# Side-chain substitutions in a minibinder against a GatB/YqeY domain protein

The target was a GatB/YqeY domain-containing protein from *Sulfurimonas* sp., and the sequence used may represent only one domain of it.

Target sequence: MLLRETINQDVKTAMKAKDTKKRDALRLLTSAFKQIEVDERKELSDEDVIKIIQKQVKSRNDSIVQYKVAGRDDLMQVELDEIAFYMPYLPAQMSDEELSSAVSAIIQEVG

The starting design, a helical minibinder of 92 residues: SAAAAEALSWALSSVEALVEALREVGGGPDADELLIRYARAIYSNFTRSHLRELLEAYERQLAEERRRNGGRPTIRARVLEIHIAEIRRQLR

In silico complex, binder last:
């Protein structure tokens, strides 16, 4: 099943469970998918969907930094909750080599 | 897979960005608290099976990081410690 279809199904599941925070967070993703399909006039592959999710999480991380600096822990928590709903859709399994490589790349960027 | 490695690299760089922002504002006394809240956000919706797999991988990486650095504290080790502790908390 395509990742986008899994996310669409999870919106329906969250709605039936009355999990309004999850439903609304996932609807932000599906709205982004629709907007990009319209703007770019193409069907989204799973690779495209992953990149869109990554961008959505990056935007929320940037907001978290700003809200922390501003002392707005209430708004920071909203961003953290949305990240929690998005992260499981990114590929969850990493080999030791993949994890080590990813951490090394981050250290190099900082260092 | 390349997509999986890229997603994890991105996730870890997000934690690093938070650490750097905290350092810029004077290394706030709550740096560890924010890292813990971030880890909690990340792992609260993973399946238990995925959490167990991540735990095993992170424990191996932490052991290697400590060996490479003679047990001296590093940012990478601290991030791994916090993520491991949160996964263990959720699996209890």
């Amino acid at each position: 099943m395509l990742l986008r279809e899994t996310i669409n199904q999870d919106v329906k599941t969250a709605m039936k469970a009355k999990d309004t925070k999850k439903r609304d967070a996932l609807r932000l993703l599906t709205s982004a998918f629709k907007q990009i399909e319209v703007d770019e006039r193409k069907e989204l592959s799973d690779e495209d969907v992953i990149k869109i999710i990554q961008k959505q999480v990056k935007s929320r991380n940037d907001s978290i930094v700003q809200y922390k600096v501003a002392g707005r822990d209430d708004l920071m928590q909203v961003e953290l909750d949305e990240i929690a709903f998005y992260m499981p859709y990114l590929p969850a399994q990493m080999s030791d080599e993949e994890l080590s490589s990813a951490v090394s790349a981050i250290i190099q960027e900082v260092g | 897979s390349a997509a999986a490695a890229e997603a994890l690299s991105w996730a870890l760089s997000s934690v690093e960005a938070l650490v750097e922002a905290l350092r810029e504002v004077g290394g706030g006394p709550d740096a560890d608290e924010l890292l813990i809240r971030y880890a909690r956000a990340i792992y609260s919706n993973f399946t238990r099976s995925h959490l167990r797999e991540l735990l095993e991988a992170y424990e191996r990486q932490l052991a290697e990081e400590r060996r490479r650095n003679g047990g001296r504290p590093t940012i990478r080790a601290r991030v791994l410690e916090i993520h491991i502790a949160e996964i263990r908390r959720q699996l209890r």

The site was a largely helical surface running from target Gln54 to the region around Glu98, with a loop beginning at Pro91. It mixed nonpolar side chains, including Val65, Leu80 and Met87, with polar and charged ones, including Asn61, Lys68 and Asp73. The binder faced it mainly with its first two helices and the loop after them.

All structures and binding effects described here were predicted by computation, and none was measured in a laboratory. Each design was made by substituting binder residues in the incumbent, the best design up to that point, and was compared with it.

## Asn45Gln

Binder Asn45, in the loop after the second helix, formed a hydrogen bond to the backbone of target Ala84. With glutamine in its place, predicted binding was greatly reduced, and the starting design remained the incumbent. No reliable pose emerged. Glutamine retains the amide but adds a methylene group, which may have carried it past its backbone partner.

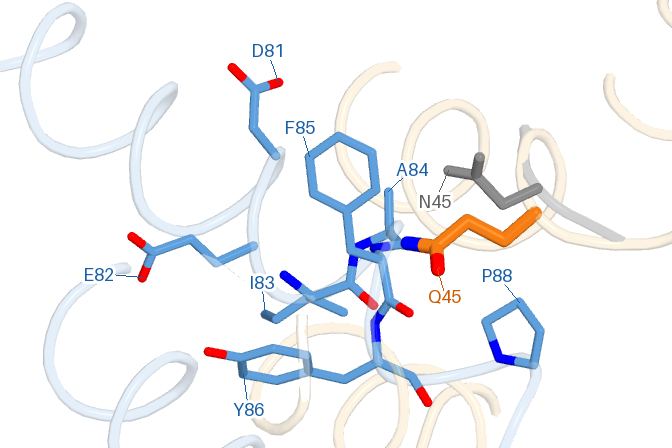
Asn45Gln near target Ala84 and Phe85, with the old side chain in gray, the new one in orange and target residues in blue. Dashes in these pictures mark polar contacts in a single prediction; only those that persist from model to model count as bonds in the text.

## Ala7Gly

Ala7, in the binder's first helix, rested against target Leu90. The glycine design was predicted to bind more tightly and became the incumbent. The binder shifted, leaving Gly7 only grazing target Pro91 while binder Trp10 gained contact with Leu90. Glycine usually destabilizes a helix, but removing the methyl group here may have let the larger tryptophan settle against the target.

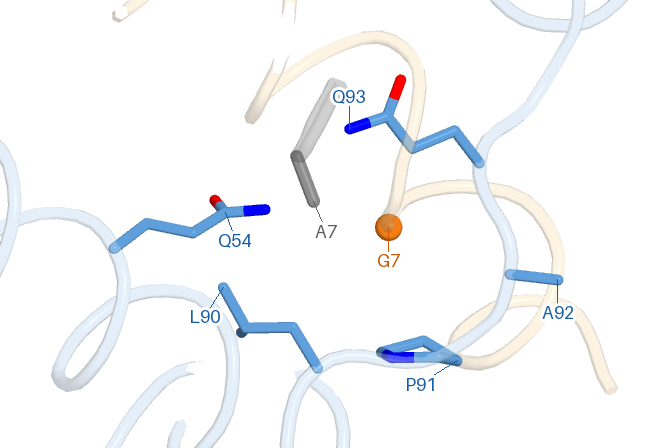
Ala7Gly beside target Leu90 and Pro91.

## Ala11Pro

One turn further along, binder Ala11 lightly touched target Met87. Proline reduced predicted binding and was not retained. It made no lasting target contact, and in the altered pose binder Leu54 reached target Ala92 while binder Leu18 lost target Asn61. Proline lacks the amide hydrogen needed for helical hydrogen bonding and probably distorted this helix.

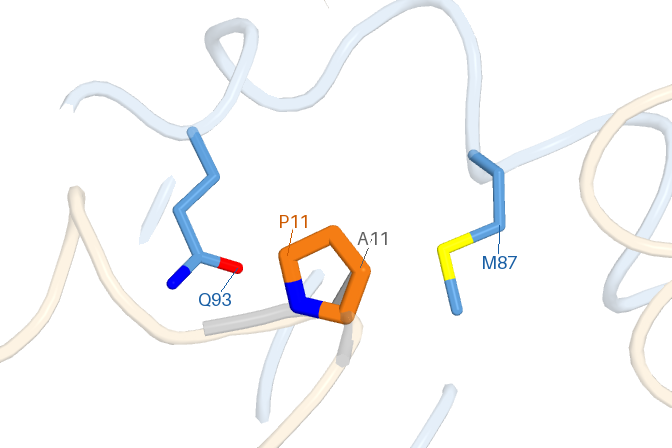
Ala11Pro with target Met87 and Gln93.

## Ala5Val

Binder Ala5, at the start of the first helix, had no consistent contact with the target. The valine design was predicted to bind more weakly, so the incumbent stood. The pose moved, although valine found no steady partner either. The contacts did not explain the loss.

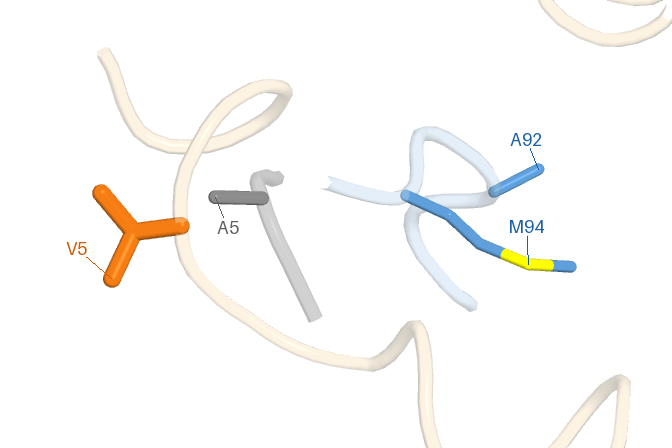
Ala5Val with target Ala92 and Met94.

## Leu12Arg

Leu12, in the binder's first helix, had no regular partner on the target. Predicted binding fell sharply with arginine, and no dependable complex was obtained. The leucine may have supported the binder's own hydrophobic packing, a role poorly suited to a charged side chain.

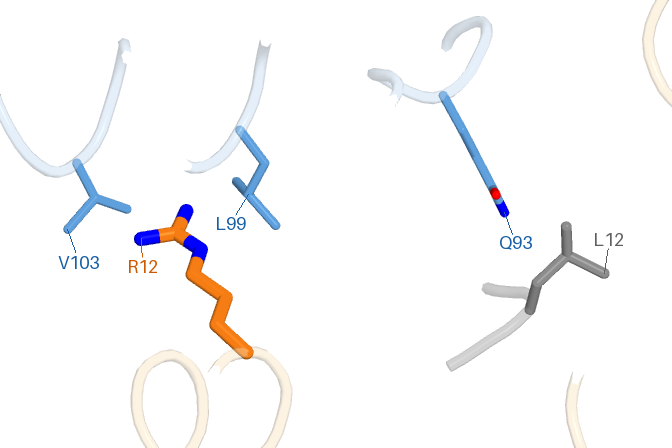
Leu12Arg with target Gln93, Leu99 and Val103.

## Glu6Ala + Leu12Ile + Asn45Ala + Phe46Leu

In the binder's first helix, Glu6 brushed target Lys51 and Leu12 lacked a steady partner. In the loop, binder Asn45 bonded to the target's Ala84 backbone and lay against its Phe85, while binder Phe46 covered target Met87 and Pro88. This design was predicted to bind far more weakly, and its placement was uncertain. Losing both an amide and an aromatic ring could have loosened the loop, but no single substitution could be blamed.

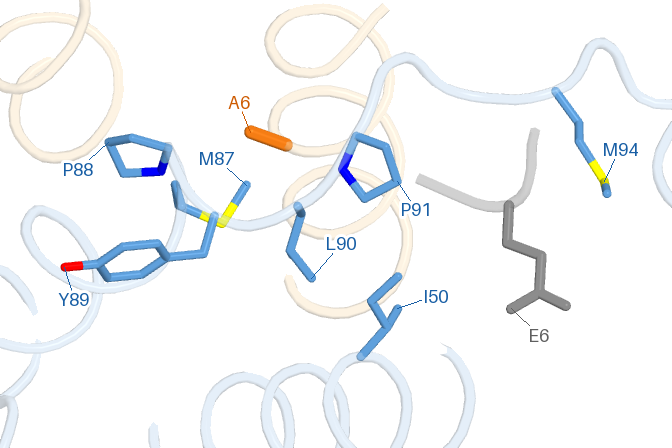
Glu6Ala, one of the combined substitutions, with target Ile50, Met87, Leu90 and Pro91.

## Leu8Pro

Binder Leu8, in the first helix, made only marginal contact with target Pro91. Proline greatly reduced predicted binding and left no credible pose. Since there was little direct contact to lose, disruption of the helix just ahead of binder Trp10 seemed the likelier cause.

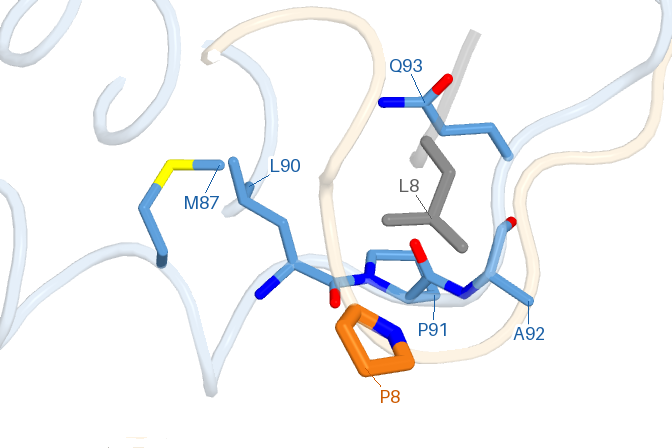
Leu8Pro with target Leu90, Pro91 and Ala92.

## Glu6Gln + Leu12Val + Arg37Tyr + Asn45Asp

Arg37, in the binder's second helix, formed a salt bridge with target Asp73, hydrogen-bonded to that residue's backbone and to Gln77, and lay along Met76 and Leu80. Binder Glu6 grazed target Lys51, binder Leu12 had no steady partner, and binder Asn45 engaged target Ala84 and Phe85. Together, the substitutions were predicted to weaken binding severely, and the binder could not be placed reliably. Tyrosine cannot form the salt bridge, and aspartate cannot normally donate a hydrogen bond to a backbone carbonyl, but their effects were not separated from the others.

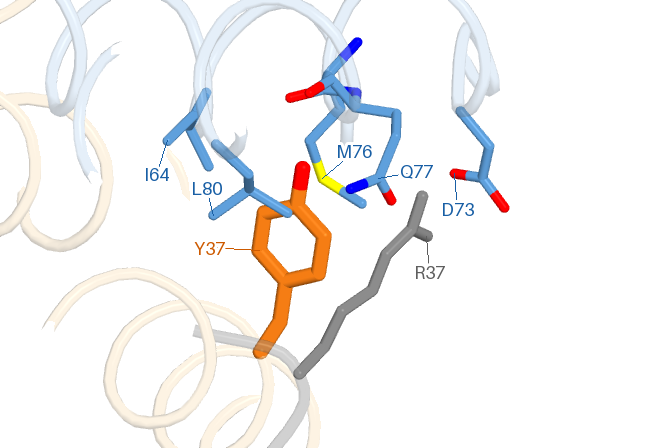
Arg37Tyr, from this combination, with target Asp73, Met76, Gln77 and Leu80.

## Ala41Trp

Ala41, in the binder's second helix, sat against target Leu80. The tryptophan design was predicted to bind much more weakly, with no well-defined complex. Where a methyl group already reached the opposing helix, there was probably too little room for an indole ring.

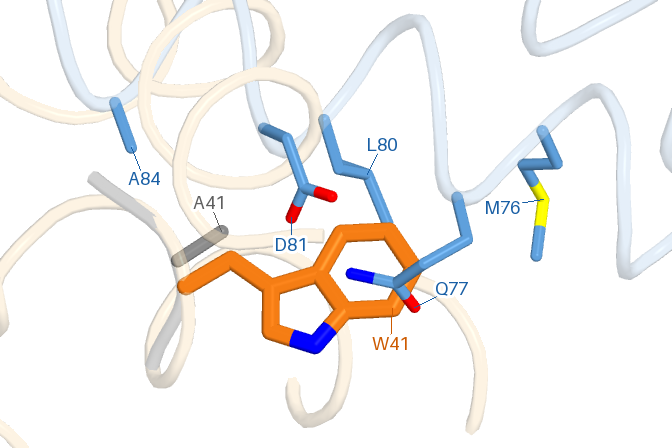
Ala41Trp facing target Leu80 and Ala84.

## Ala5Met

This design returned to binder Ala5, which had no stable target contact. Methionine lowered predicted binding drastically and gave no trustworthy pose. As with valine, a larger hydrophobic side chain brought no benefit, for reasons the contacts did not reveal.

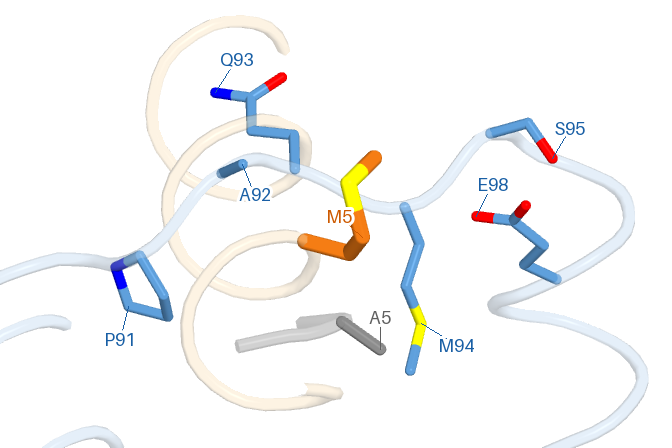
Ala5Met with target Pro91, Met94 and Glu98.

## Gly7Ala + Trp10Glu + Ala41Gln + Phe46Tyr

Binder Trp10 spread across target Gln54, Val57, Lys58 and Leu90, and nearby Gly7 skimmed target Pro91. Binder Ala41 met target Leu80, and binder Phe46 met target Met87 and Pro88. Predicted binding was greatly reduced, and no convincing arrangement remained. Exchanging a broad indole for a carboxylate on a partly nonpolar patch was a plausible cause, although any of the substitutions could have contributed.

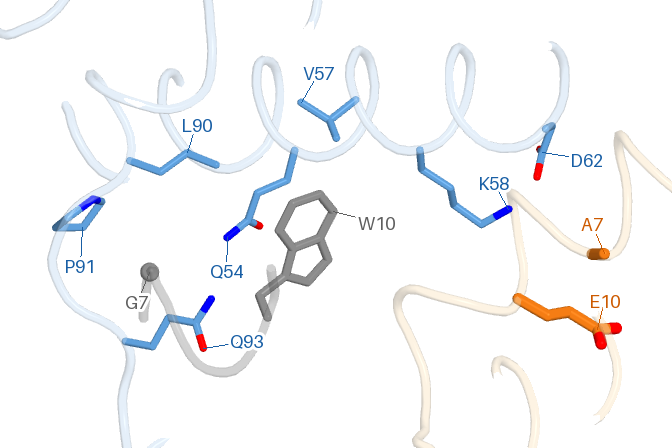
Trp10Glu and Gly7Ala with target Gln54, Val57, Lys58 and Leu90.

## Ala3Gly + Ala4Pro + Leu8Glu + Leu22Tyr

Near the binder's amino terminus, Ala3, Ala4 and Leu8 each lightly contacted target Pro91, while Leu22, later in the first helix, leaned on target Lys68. The resulting design was predicted to bind far more weakly and had no reliable pose. Altered backbone flexibility, the new charge and the bulkier ring were all possible causes.

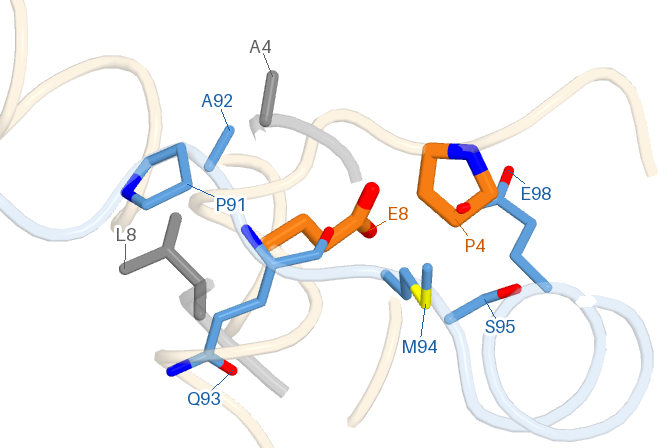
Leu8Glu and Ala4Pro with target Pro91, Gln93 and Glu98.

## Trp10Thr + Arg37Asn + Phe46Trp + Arg76His

Binder Trp10 covered the target patch around Val57 and Leu90, binder Arg37 paired with target Asp73, and binder Phe46 lay on target Met87 and Pro88. Arg76, in the binder's fourth helix, had no persistent target contact. A large loss of predicted binding followed, with the pose left unresolved. Threonine could hardly cover the tryptophan's surface, but simultaneous changes elsewhere prevented a firm attribution.

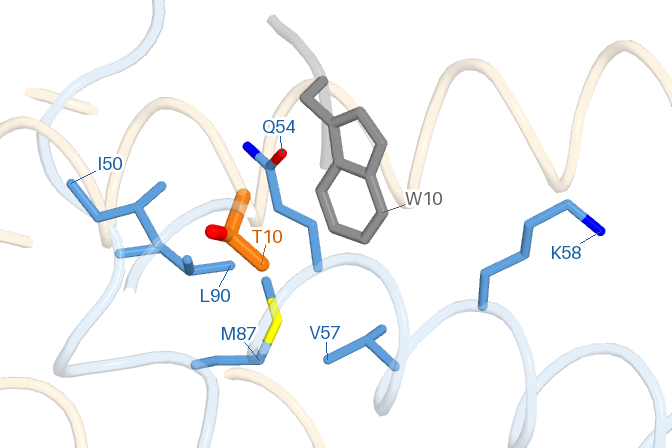
Trp10Thr, from this combination, with target Gln54, Val57, Lys58 and Leu90.

## Glu33Arg

Glu33, in the binder's second helix, just reached target Lys68. Reversing its charge reduced predicted binding, and the Ala7Gly design remained the incumbent. The binder moved, and arginine kept no steady target contact. A weak attraction to the lysine had probably given way to repulsion.

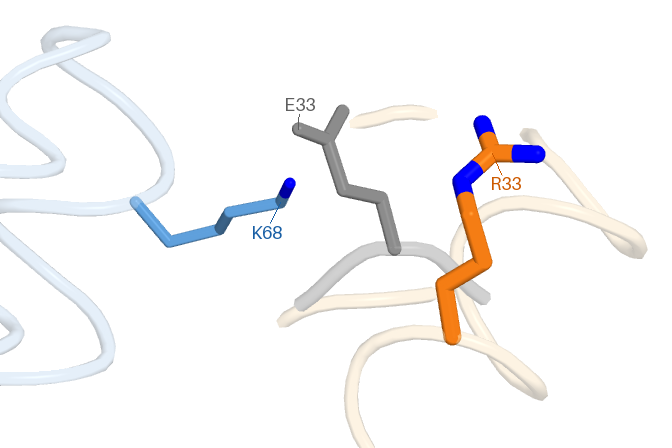
Glu33Arg with target Lys68.

## Val25Thr

At the end of the binder's first helix, Val25 packed against target Val69. The threonine design was predicted to bind more weakly and was set aside. In a shifted pose, Thr25 only skimmed target Val65 and Val69. Threonine resembles valine in shape, so the loss probably arose from offering a hydroxyl group to a nonpolar surface.

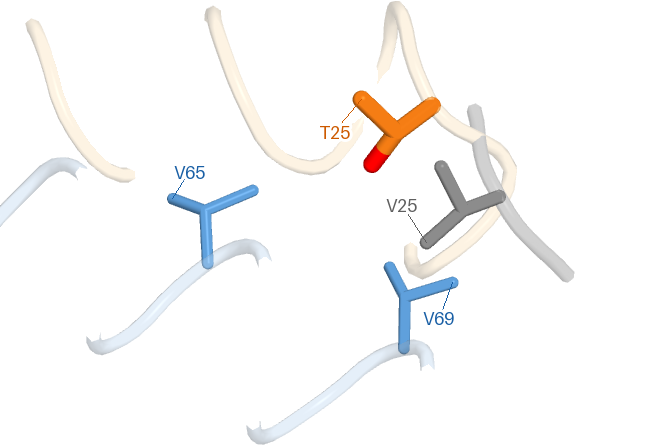
Val25Thr with target Val65 and Val69.

## Gly7Asn

Binder Gly7 lay in glancing contact with target Pro91. Asparagine greatly reduced predicted binding, and no secure placement was found. Together with the earlier preference for glycine over alanine, this suggested that the close approach of the helix left little space for a side chain.

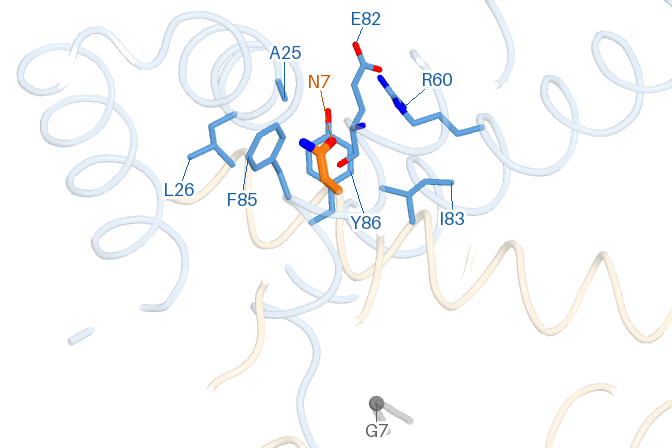
Gly7Asn with target Arg60, Glu82, Ile83 and Tyr86.

## Ala11Leu

Binder Ala11 still made only slight contact with target Met87. With leucine, predicted binding was improved, and this design, which retained Gly7, became the incumbent. Leu11 packed against the methionine. Unlike proline, leucine suits a helix, and its longer nonpolar side chain probably filled space that alanine had left open.

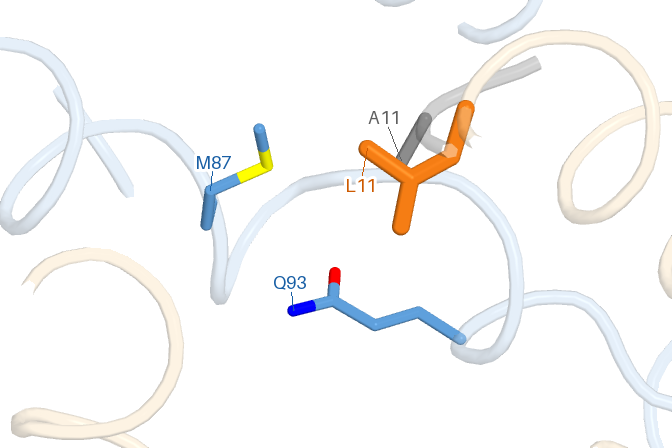
Ala11Leu with target Met87 and Gln93.

## Arg37Gln

Binder Arg37 held a salt bridge to target Asp73 and a hydrogen bond to Gln77, with its side chain running along Met76 and Leu80. The glutamine design was predicted to bind more tightly and took over as the incumbent. Gln37 hydrogen-bonded to both target Lys68 and Asp73, and binder Leu18 gained packing against target Val65. A neutral amide can accept from lysine and donate to aspartate, which may have suited this mixed-charge patch better than a positive charge. The shorter asparagine had been tried only alongside other substitutions, so the length requirement remained uncertain.

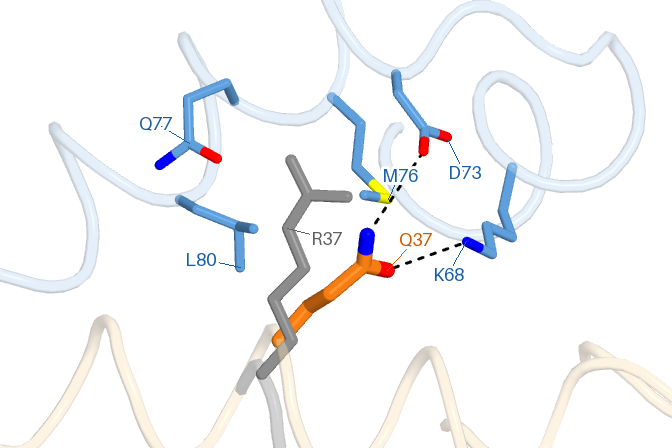
Arg37Gln with target Lys68, Asp73, Met76, Gln77 and Leu80.

## Ala3Val + Ala4Arg + Ala5Pro + His50Thr

In the incumbent, binder Ala3 and Ala5 had no steady partners, Ala4 grazed target Ser95, and His50, in the third helix, rested on target Gln93. The combination improved predicted binding and was carried forward.

Arg4 formed a salt bridge with target Glu98, and its backbone hydrogen-bonded to that of target Pro91. Val3 brushed target Pro91 and Ala92, and Pro5 brushed Glu98. Thr50 had no lasting contact, and binder Leu34 lost target Met76. The new polar contacts may have secured the amino terminus, and proline is generally better tolerated at the start of a helix than within it, but no substitution was isolated.

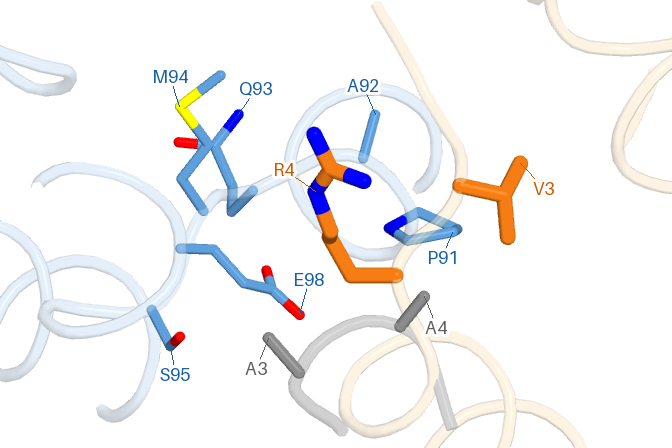
Ala4Arg and Ala3Val with target Pro91, Ala92, Ser95 and Glu98.

## The final design and what the predictions favored

The best design overall carried Ala3Val + Ala4Arg + Ala5Pro + Ala7Gly + Ala11Leu + Arg37Gln + His50Thr. It was predicted to bind far more tightly than the starting design, with a confidently modelled interface.

Final sequence: SAVRPEGLSWLLSSVEALVEALREVGGGPDADELLIQYARAIYSNFTRSTLRELLEAYERQLAEERRRNGGRPTIRARVLEIHIAEIRRQLR

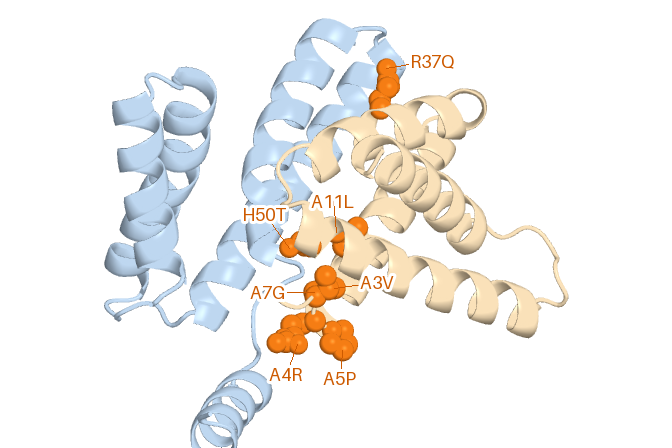
The final complex, with the target in pale blue, the binder in pale orange and side chains differing from the start as orange spheres.

The predictions favored a nonpolar binder face with closely matched side-chain sizes. In the final model, binder Trp10 covered target Gln54, Val57 and Leu90, while Leu11, Ile42 and Phe46 gathered around target Met87. Binder Leu18, Ala21 and Val25 lined target Val65 and Val69, and Tyr38 packed against target Ile64, Leu80 and Ile83 while hydrogen-bonding to Asn61. Single substitutions supported glycine at binder position 7, leucine at 11, valine at 25 and a small residue at 41. The aromatic residues were never tested individually.

Among polar contacts, the predictions favored binder Asn45 at the target's Ala84 backbone, Gln37 between target Lys68 and Asp73, and Glu33, which ultimately formed a salt bridge with Lys68. Binder Arg4 opposite target Glu98 was supported only as part of a combination. Some like charges remained close, with binder Glu6 near target Glu98 and binder Glu33 near target Asp73.

The predictions disfavored proline within the first helix at binder positions 8 and 11, added bulk at 7 and 41, valine or methionine at 5, arginine at 12 or 33, a hydroxyl at 25, and a longer amide at 45.